# Fitting a nanobody to an acidic edge on a NifX-family protein

How do you grip a surface where greasy side chains and negative charges sit side by side? Nonpolar groups favor burial, while carboxylates resist it unless they find a polar partner. That is the problem posed by our target, a predicted Fe-Mo cluster-binding protein of the NifX family from Campylobacterota, possibly one domain of it. Every structure and binding effect here is inferred by computation, not observed.

The target: MRVVYPTDENMGYLSRRGAHFGKAKFYTIIILEDGKIVDVDVIENPGHSSGACANAVSNIMALNPDALVVSGIGGSPAAKFAEAGLDVYYDPESPTVEKSIEKLLKNELKNISGQGTCSAH

The starting nanobody: QVQLVESGGGLVQPGGRLRLSCAASGFTGEIAIMQWYRQSPGTERELVAAISLRSGRIDYGDSVKGRFTISRDNAKTTVYLEMNSLKPEDTATYYCSALSGYEAYWGRGTQVTVSS

The predicted pose of the binder on its target:
């Protein structure tokens, strides 16, 4: 299971999460097997400098994700991920991938597939 | 009992070299990644180097790339950090970390001081 986190730095598992899924500097990919982390990969976001929400959906889908965890997402990109069959989870509170993945594994994050967030900016 | 024990820190002049070791013991599960972080007083921790024990993929922090090398023994229980061309800004406490399950484990750290 491949879980994608938009992140603002490369600190591996400890990376600080980005506020906007399309503008983050990196994607941090957590690879899970049987509820255990078996690898962590950090990839630069090709769309970071272009301001490219327009390309963000395709850039993330190219990572072959099973899930995406966001701090916020607009309705249009959320609908596009839902059409692609991607699970999108909402975590507005966790500062790092480490804190967020704990919540995800405990089923404490809301699946918002197809919906924008209440803070929709 | 899980333990990560760093060694090899010390005082060195600019341009010098050191080799850090981290010995892991007491893990009941597989270790996915072993990592080196560093922290100076008043700063946040910084990633220095990471090695995936599954794939062998290596990552370095931008400030140390080309100067530091991470490696492991064949048993994957000890990792090393070769530090070359040391600079005063490399002065920090260096922490070993191991990711097992979904938890990060930490050593106590070893001090590296680069001073003329």
């Amino acid at each position: 299971m491949r879980v994608v986190y938009p992140t603002d730095e490369n600190m591996g598992y400890l990376s600080r999460r980005g506020a906007h899924f399309g503008k983050a500097k990196f994607y941090t990919i957590i690879i899970l097997e049987d509820g255990k982390i078996v690898d962590v990969d950090v990839i630069e976001n090709p769309g970071h400098s272009s301001g490219a929400c327009a390309n963000a959906v395709s850039n993330i889908m190219a990572l072959n994700p099973d899930a995406l965890v966001v701090s916020g997402i607009g309705g249009s990109p959320a609908a596009k991920f839902a059409e692609a069959g991607l699970d999108v989870y909402y975590d507005p509170e966790s500062p790092t991938v480490e804190k967020s993945i704990e919540k995800l594994l405990k089923n404490e994050l809301k699946n918002i597939s197809g919906q924008g967030t209440c803070s929709a900016h | 009992q899980v333990q990560l024990v760093e060694s090899g820190g010390g005082l060195v002049q600019p341009g010098g070299r050191l080799r850090l070791s981290c010995a892991a013991s007491g893990f009941t599960g597989e270790i996915a990644i072993m990592q080196w972080y560093r922290q100076s007083p008043g700063t946040e921790r910084e990633l220095v180097a990471a090695i995936s024990l599954r794939s062998g993929r290596i990552d370095y922090g931008d400030s140390v790339k080309g100067r530091f090398t991470i490696s492991r023994d064949n048993a994957k229980t000890t990792v090393y950090l070769e530090m070359n061309s040391l600079k005063p800004e490399d002065t920090a406490t260096y922490y070993c970390s191991a990711l097992s399950g979904y938890e990060a484990y930490w050593g106590r750290g070893t001090q590296v001081t680069v001073s003329s």

Numbering runs sequentially along each chain, without an antibody scheme. The target offers a strand running through Ile37, Val38, Asp39, Val40 and Asp41, a loop carrying Asn10, Met11, Tyr13 and Leu14, and a helix bearing Glu102 and Leu105. Each trial mutates the best design so far, initially the starting nanobody.

## Trial 1: Asp59Glu and Glu103Lys

Asp59Glu with Glu103Lys ranks worse, so we keep the starting design. In the binder's CDR2, Asp59 hydrogen-bonds to target Asn10. The longer glutamate loses that bond and approaches target Asp41, where like charges probably repel. CDR3 position 103 only grazes target Tyr13 with either charge.

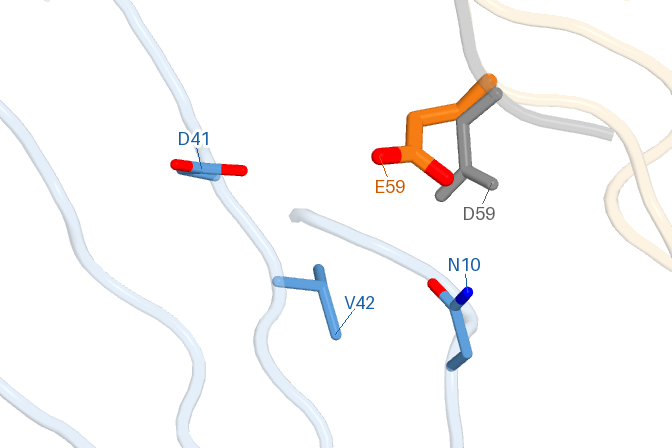
Asp59Glu near target Asn10, Asp41 and Val42, with the old side chain gray, the new one orange and target residues blue. Here and below, any dashes link polar atoms that lie close in one sampled model; the discussion ignores those that don't recur across predictions.

## Trial 2: Arg57Lys and Tyr102Ile

The calculation favors Arg57Lys with Tyr102Ile, and both carry forward. In CDR2, lysine keeps arginine's salt bridge to target Asp41 but gives up the one to Asp39. In CDR3, isoleucine still packs against target Ile37, while this model loses the tyrosine's contacts with Tyr13, Glu102 and Leu105. These losses do not explain the gain.

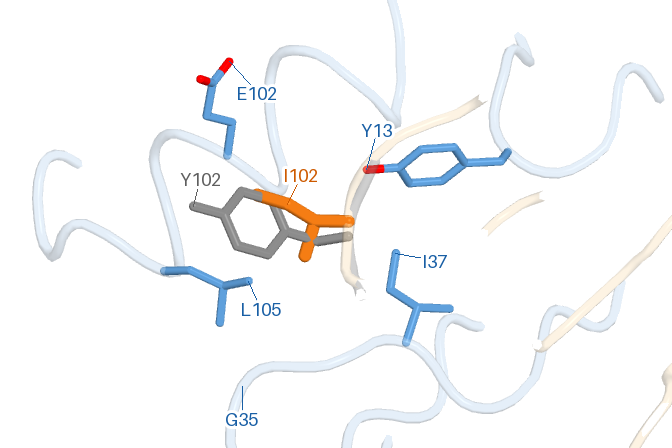
Tyr102Ile with target Tyr13, Ile37, Glu102 and Leu105.

## Trial 3: Ile33Leu and Ile102Met

Ile33Leu with Ile102Met ranks far worse and is dropped. The binder's Ile33, in CDR1, rests against target Asp39 and Val40, and its Ile102 against target Ile37. The variant cannot be placed reliably. Both replacements stay hydrophobic, so shape may matter, but we cannot say at which position.

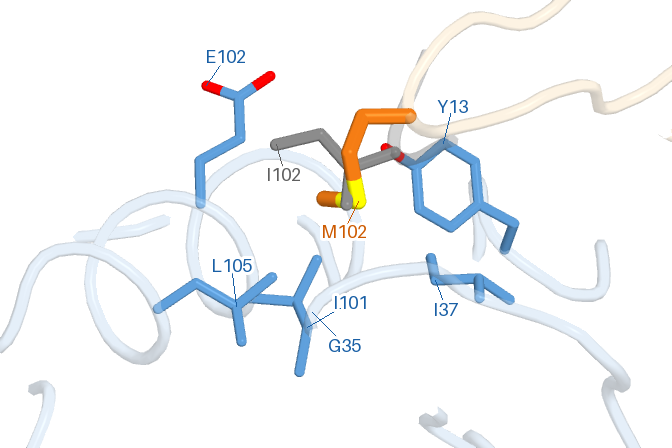
Ile102Met with target Tyr13, Ile37, Glu102 and Leu105.

## Trial 4: Ile33Ser and Ala104Tyr

Combining Ile33Ser and Ala104Tyr leaves the ranking about level, and neither is kept. The small serine gives up packing against target Asp39 and Val40. In CDR3, tyrosine reaches target Leu14 as well as Tyr13, which alanine already touches. A loss and a gain may cancel, or both may matter little.

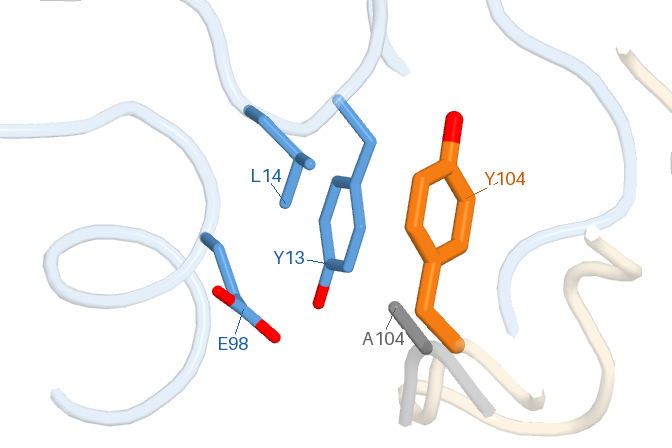
Ala104Tyr with target Tyr13, Leu14 and Glu98.

## Trial 5: Ile33Ser and Ser52Gly

Ile33Ser with Ser52Gly ranks better, giving a new best design so far. Ser33 again has no lasting target contact, and glycine removes the CDR2 hydroxyl that bonds to target Asp39. However, binder Ser55 now supplies a hydrogen bond to Asp39, and binder Ala32 gains packing against target Ile37. Perhaps the smaller side chains together let the loops settle differently.

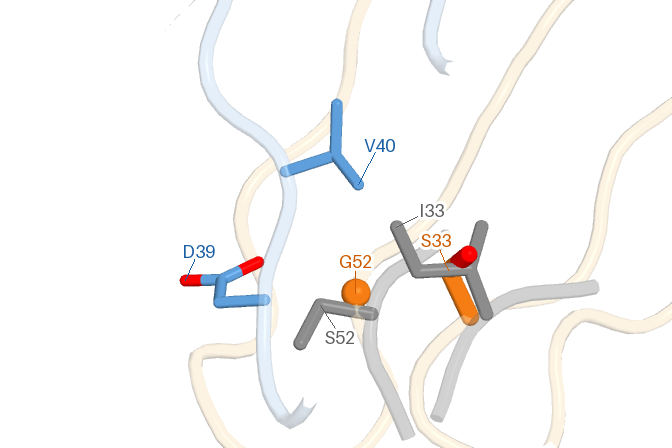
Ile33Ser and Ser52Gly with target Asp39 and Val40.

## Trial 6: Asp59Ile and Ile102Leu

The pair Asp59Ile and Ile102Leu is disfavored, and we discard it. Ile59 trades the hydrogen bond to target Asn10 for packing against Asp41 and Val42, while binder Asp62 comes near the like-charged target Glu44. Either could be costly. Binder Ile102, now modelled with a backbone hydrogen bond to target Tyr13, packs against Ile37 and Glu102. Leucine keeps that bond and the Ile37 contact but exchanges Glu102 for Leu105.

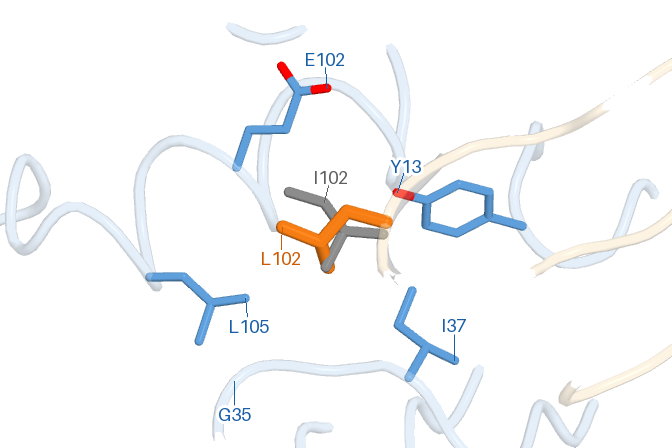
Ile102Leu with target Tyr13, Ile37, Glu102 and Leu105.

## Trial 7: Leu53Gly and Ile58Leu

With Leu53Gly and Ile58Leu, the ranking hardly moves, so we keep neither. Both CDR2 residues start without stable target contacts, and Leu58 makes none either. The backbones of binder Gly53 and Ser55 gain hydrogen bonds to target Asp39. Meanwhile binder Glu30 packs against target Val38 but approaches Glu33, and that repulsion may offset the gain.

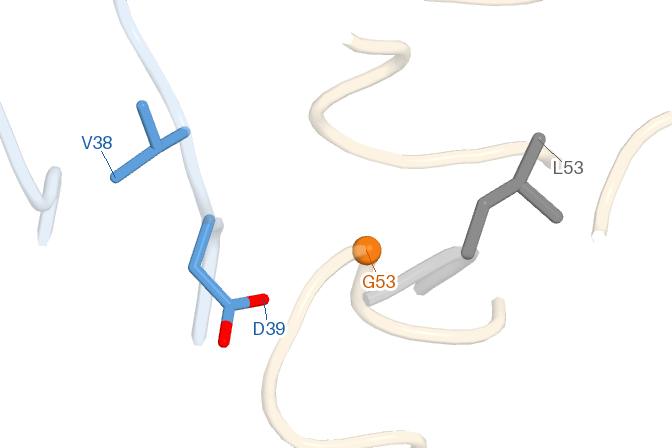
Leu53Gly with target Val38 and Asp39.

## Trial 8: Glu30Ser and Ile102Tyr

The calculation strongly disfavors Glu30Ser with Ile102Tyr, and both are dropped. In CDR1, serine loses only a glancing contact with target Val38. The restored tyrosine keeps isoleucine's contacts and adds target Leu105. Nothing there explains so large a fall, although the result agrees with the earlier gain when Tyr102 was replaced.

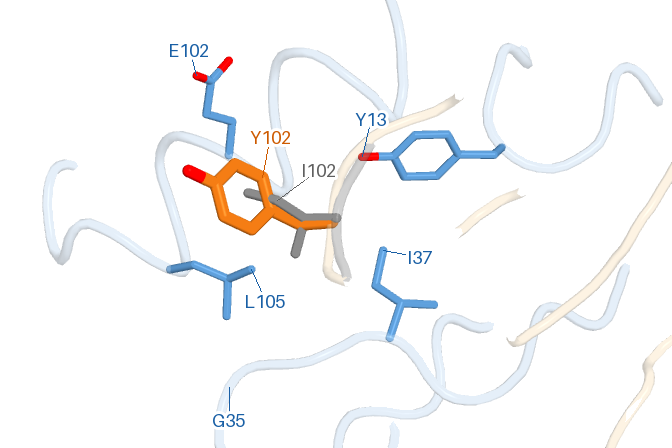
Ile102Tyr with target Tyr13, Ile37, Glu102 and Leu105.

## Trial 9: Arg54Trp and Ile102Phe

Arg54Trp with Ile102Phe ranks far worse and goes no further. In CDR2, Arg54 forms a salt bridge with target Glu33 and lies against Val38. Tryptophan cannot supply that charge, and phenylalanine brings a broad ring to the spot beside target Ile37. With no dependable model of the complex, either could be responsible.

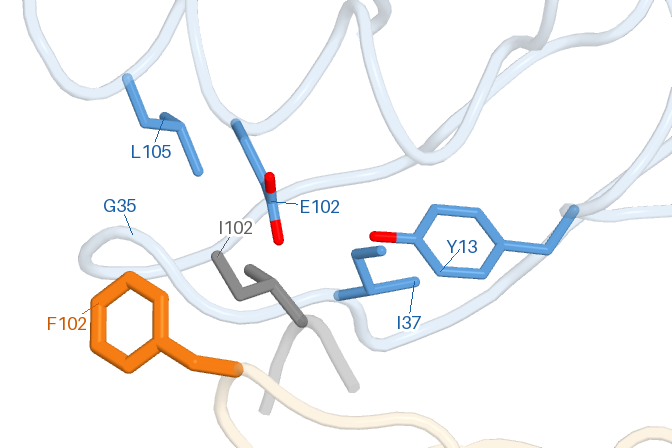
Ile102Phe, laid onto the earlier design's pose, with target Tyr13, Ile37, Glu102 and Leu105.

## Trial 10: Arg54Phe and Gly101Asp

Arg54Phe and Gly101Asp together are heavily disfavored, and neither stays. The binder again loses its positive partner for target Glu33. Its Gly101, in CDR3, makes a backbone-to-backbone hydrogen bond with target Ile37, and an added side chain might disturb that close approach. The variant's placement is too uncertain to tell.

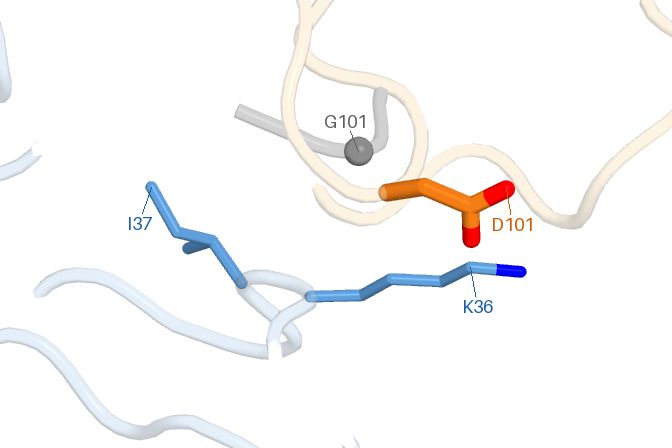
Gly101Asp, laid onto the earlier design's pose, with target Lys36 and Ile37.

## Trial 11: Arg54Asn and Gly101Ser

Arg54Asn with Gly101Ser also ranks far worse and is set aside. Asparagine is polar but short and neutral, so it cannot reproduce the salt bridge to target Glu33. Serine adds a little bulk where the binder's backbone meets target Ile37. No reliable pose emerges, as with both earlier replacements of Arg54.

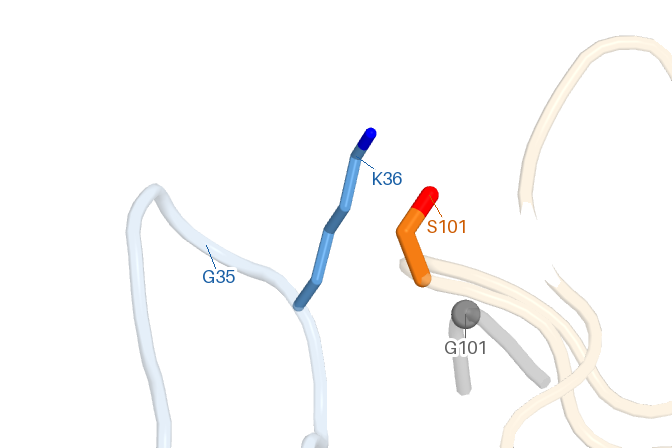
Gly101Ser with target Gly35 and Lys36.

## Trial 12: Asp59Ser and Gly101Met

For Asp59Ser with Gly101Met, the ranking is far worse, and the best design so far stands. Serine shortens the binder's reach toward target Asn10, while methionine puts a long side chain beside the backbone bond to target Ile37. Both hydrogen bonds may suffer, but the predicted complex is too uncertain to show it.

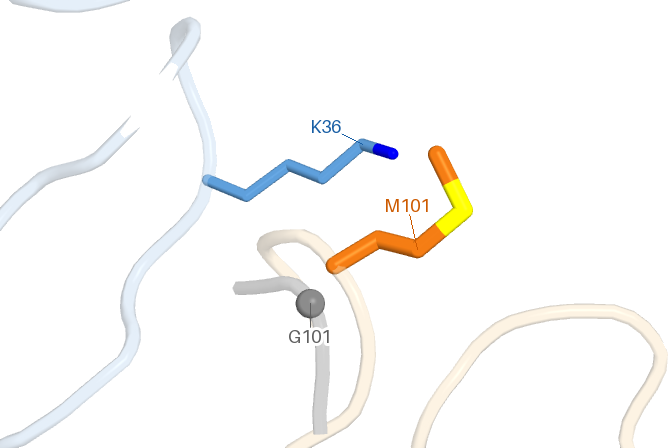
Gly101Met with target Lys36.

## Trial 13: Ile58Leu and Ala104Met

Ile58Leu with Ala104Met is favored by the calculation, and both carry forward. Binder position 58 still has no persistent target contact. Ala104 now only brushes target Glu98, whereas methionine packs against Tyr13 and Leu14. A flexible nonpolar chain suits that patch and is the likelier source of the gain, although it is not tested alone.

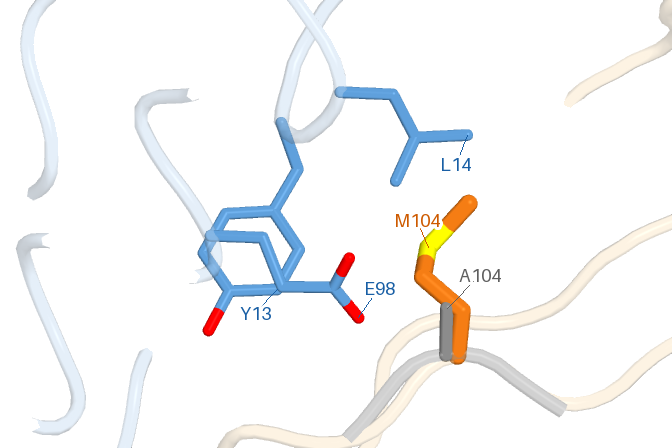
Ala104Met with target Tyr13, Leu14 and Glu98.

## Trial 14: Ala32Ile and Gly52Gln

Ala32Ile with Gly52Gln ranks about the same and is not adopted. In CDR1, isoleucine touches target Ile37 and Val38, just as alanine does. Glutamine reaches much further than glycine, packing against target Asp39 and Val40 and hydrogen-bonding to the Val40 backbone. Yet binder Leu99 and Gly101 lose their hold on target Ile37, perhaps cancelling the benefit.

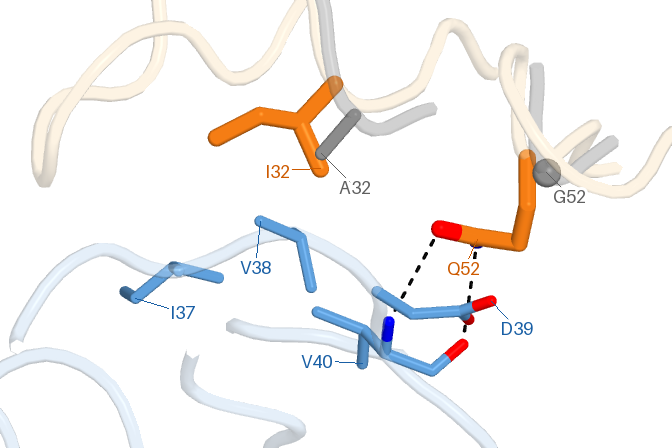
Ala32Ile and Gly52Gln with target Ile37, Val38, Asp39 and Val40.

## Trial 15: Ser55Tyr and Leu99Phe

Ser55Tyr with Leu99Phe is strongly disfavored, so both are discarded. The binder's Ser55 hydrogen-bonds to target Asp39, and its Leu99, in CDR3, packs against target Tyr13 and Ile37. Aromatic rings may crowd either spot, though the variant yields no trustworthy pose to confirm that.

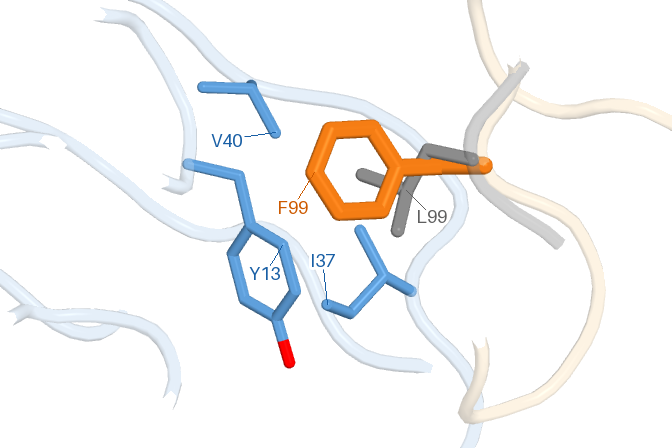
Leu99Phe, laid onto the earlier design's pose, with target Tyr13, Ile37 and Val40.

## Trial 16: Asp59Thr and Ile102Leu

The combination of Asp59Thr and Ile102Leu ranks worse, and we leave it behind. Threonine only skims target Asn10, losing the aspartate's hydrogen bond. Leucine retains isoleucine's contacts with target Tyr13, Ile37 and Leu105, but loses Glu102. The same two losses appear in trial 6, and again we cannot separate them.

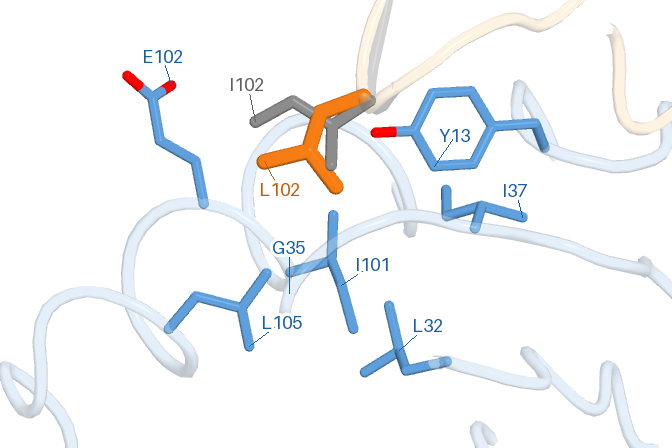
Ile102Leu with target Tyr13, Ile37, Glu102 and Leu105.

## Trial 17: Lys57Arg and Gly101Asp

Lys57Arg with Gly101Asp leaves the ranking essentially unchanged, and neither is retained. Arginine keeps the salt bridge to target Asp41 and adds one to Asp39. Binder Asp101 packs against target Lys36 and preserves the backbone bond to Ile37. So glycine is not indispensable here, which points toward Arg54Phe as the trouble in trial 10, although the surrounding sequence differs.

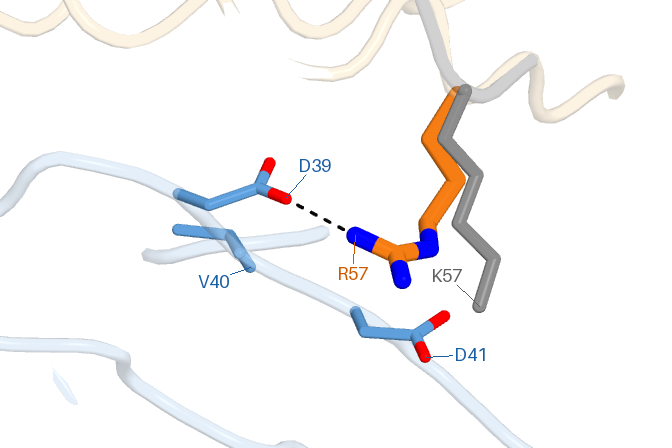
Lys57Arg with target Asp39, Val40 and Asp41.

## The resulting design

The overall best comes from trial 13 and carries Ile33Ser, Ser52Gly, Arg57Lys, Ile58Leu, Tyr102Ile and Ala104Met. It ranks far better than the start, with a confidently predicted interface.

Its sequence: QVQLVESGGGLVQPGGRLRLSCAASGFTGEIASMQWYRQSPGTERELVAAIGLRSGKLDYGDSVKGRFTISRDNAKTTVYLEMNSLKPEDTATYYCSALSGIEMYWGRGTQVTVSS

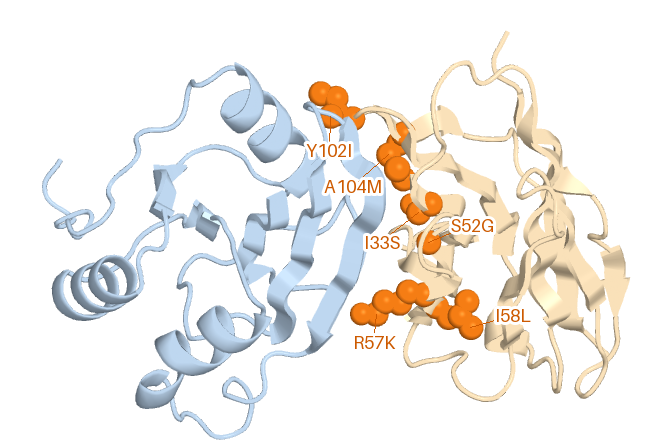
The whole final complex, with the target pale blue, the binder pale orange and side chains that differ from the start as orange spheres.

## What this target wants

Because the mutations come in pairs, these preferences are inferences. Along the target's acidic strand, the predictions favor charged and polar partners: binder Arg54 for Glu33, Ser55 for Asp39, and lysine or arginine at 57 for Asp41. They also favor binder Asp59 for target Asn10.

Around the target's Tyr13, Leu14 and Ile37, they favor nonaromatic hydrophobic side chains in CDR3: Leu99, Ile102 and Met104. The backbones of binder residues 101 and 102 should stay within hydrogen-bonding reach of target Ile37 and Tyr13, respectively. The binder's framework residues Tyr37, Arg45, Leu47 and Trp106, never varied here, cover the target's loop around Met11 and Leu14. Small residues at binder positions 33 and 52 are favored together.

The predictions argue against removing the charge at binder position 54, replacing Asp59, putting rings at 55, 99 or 102, and bringing a carboxylate close to target Asp41. They also caution against adding bulk for one new contact if it pulls CDR3 away from target Ile37.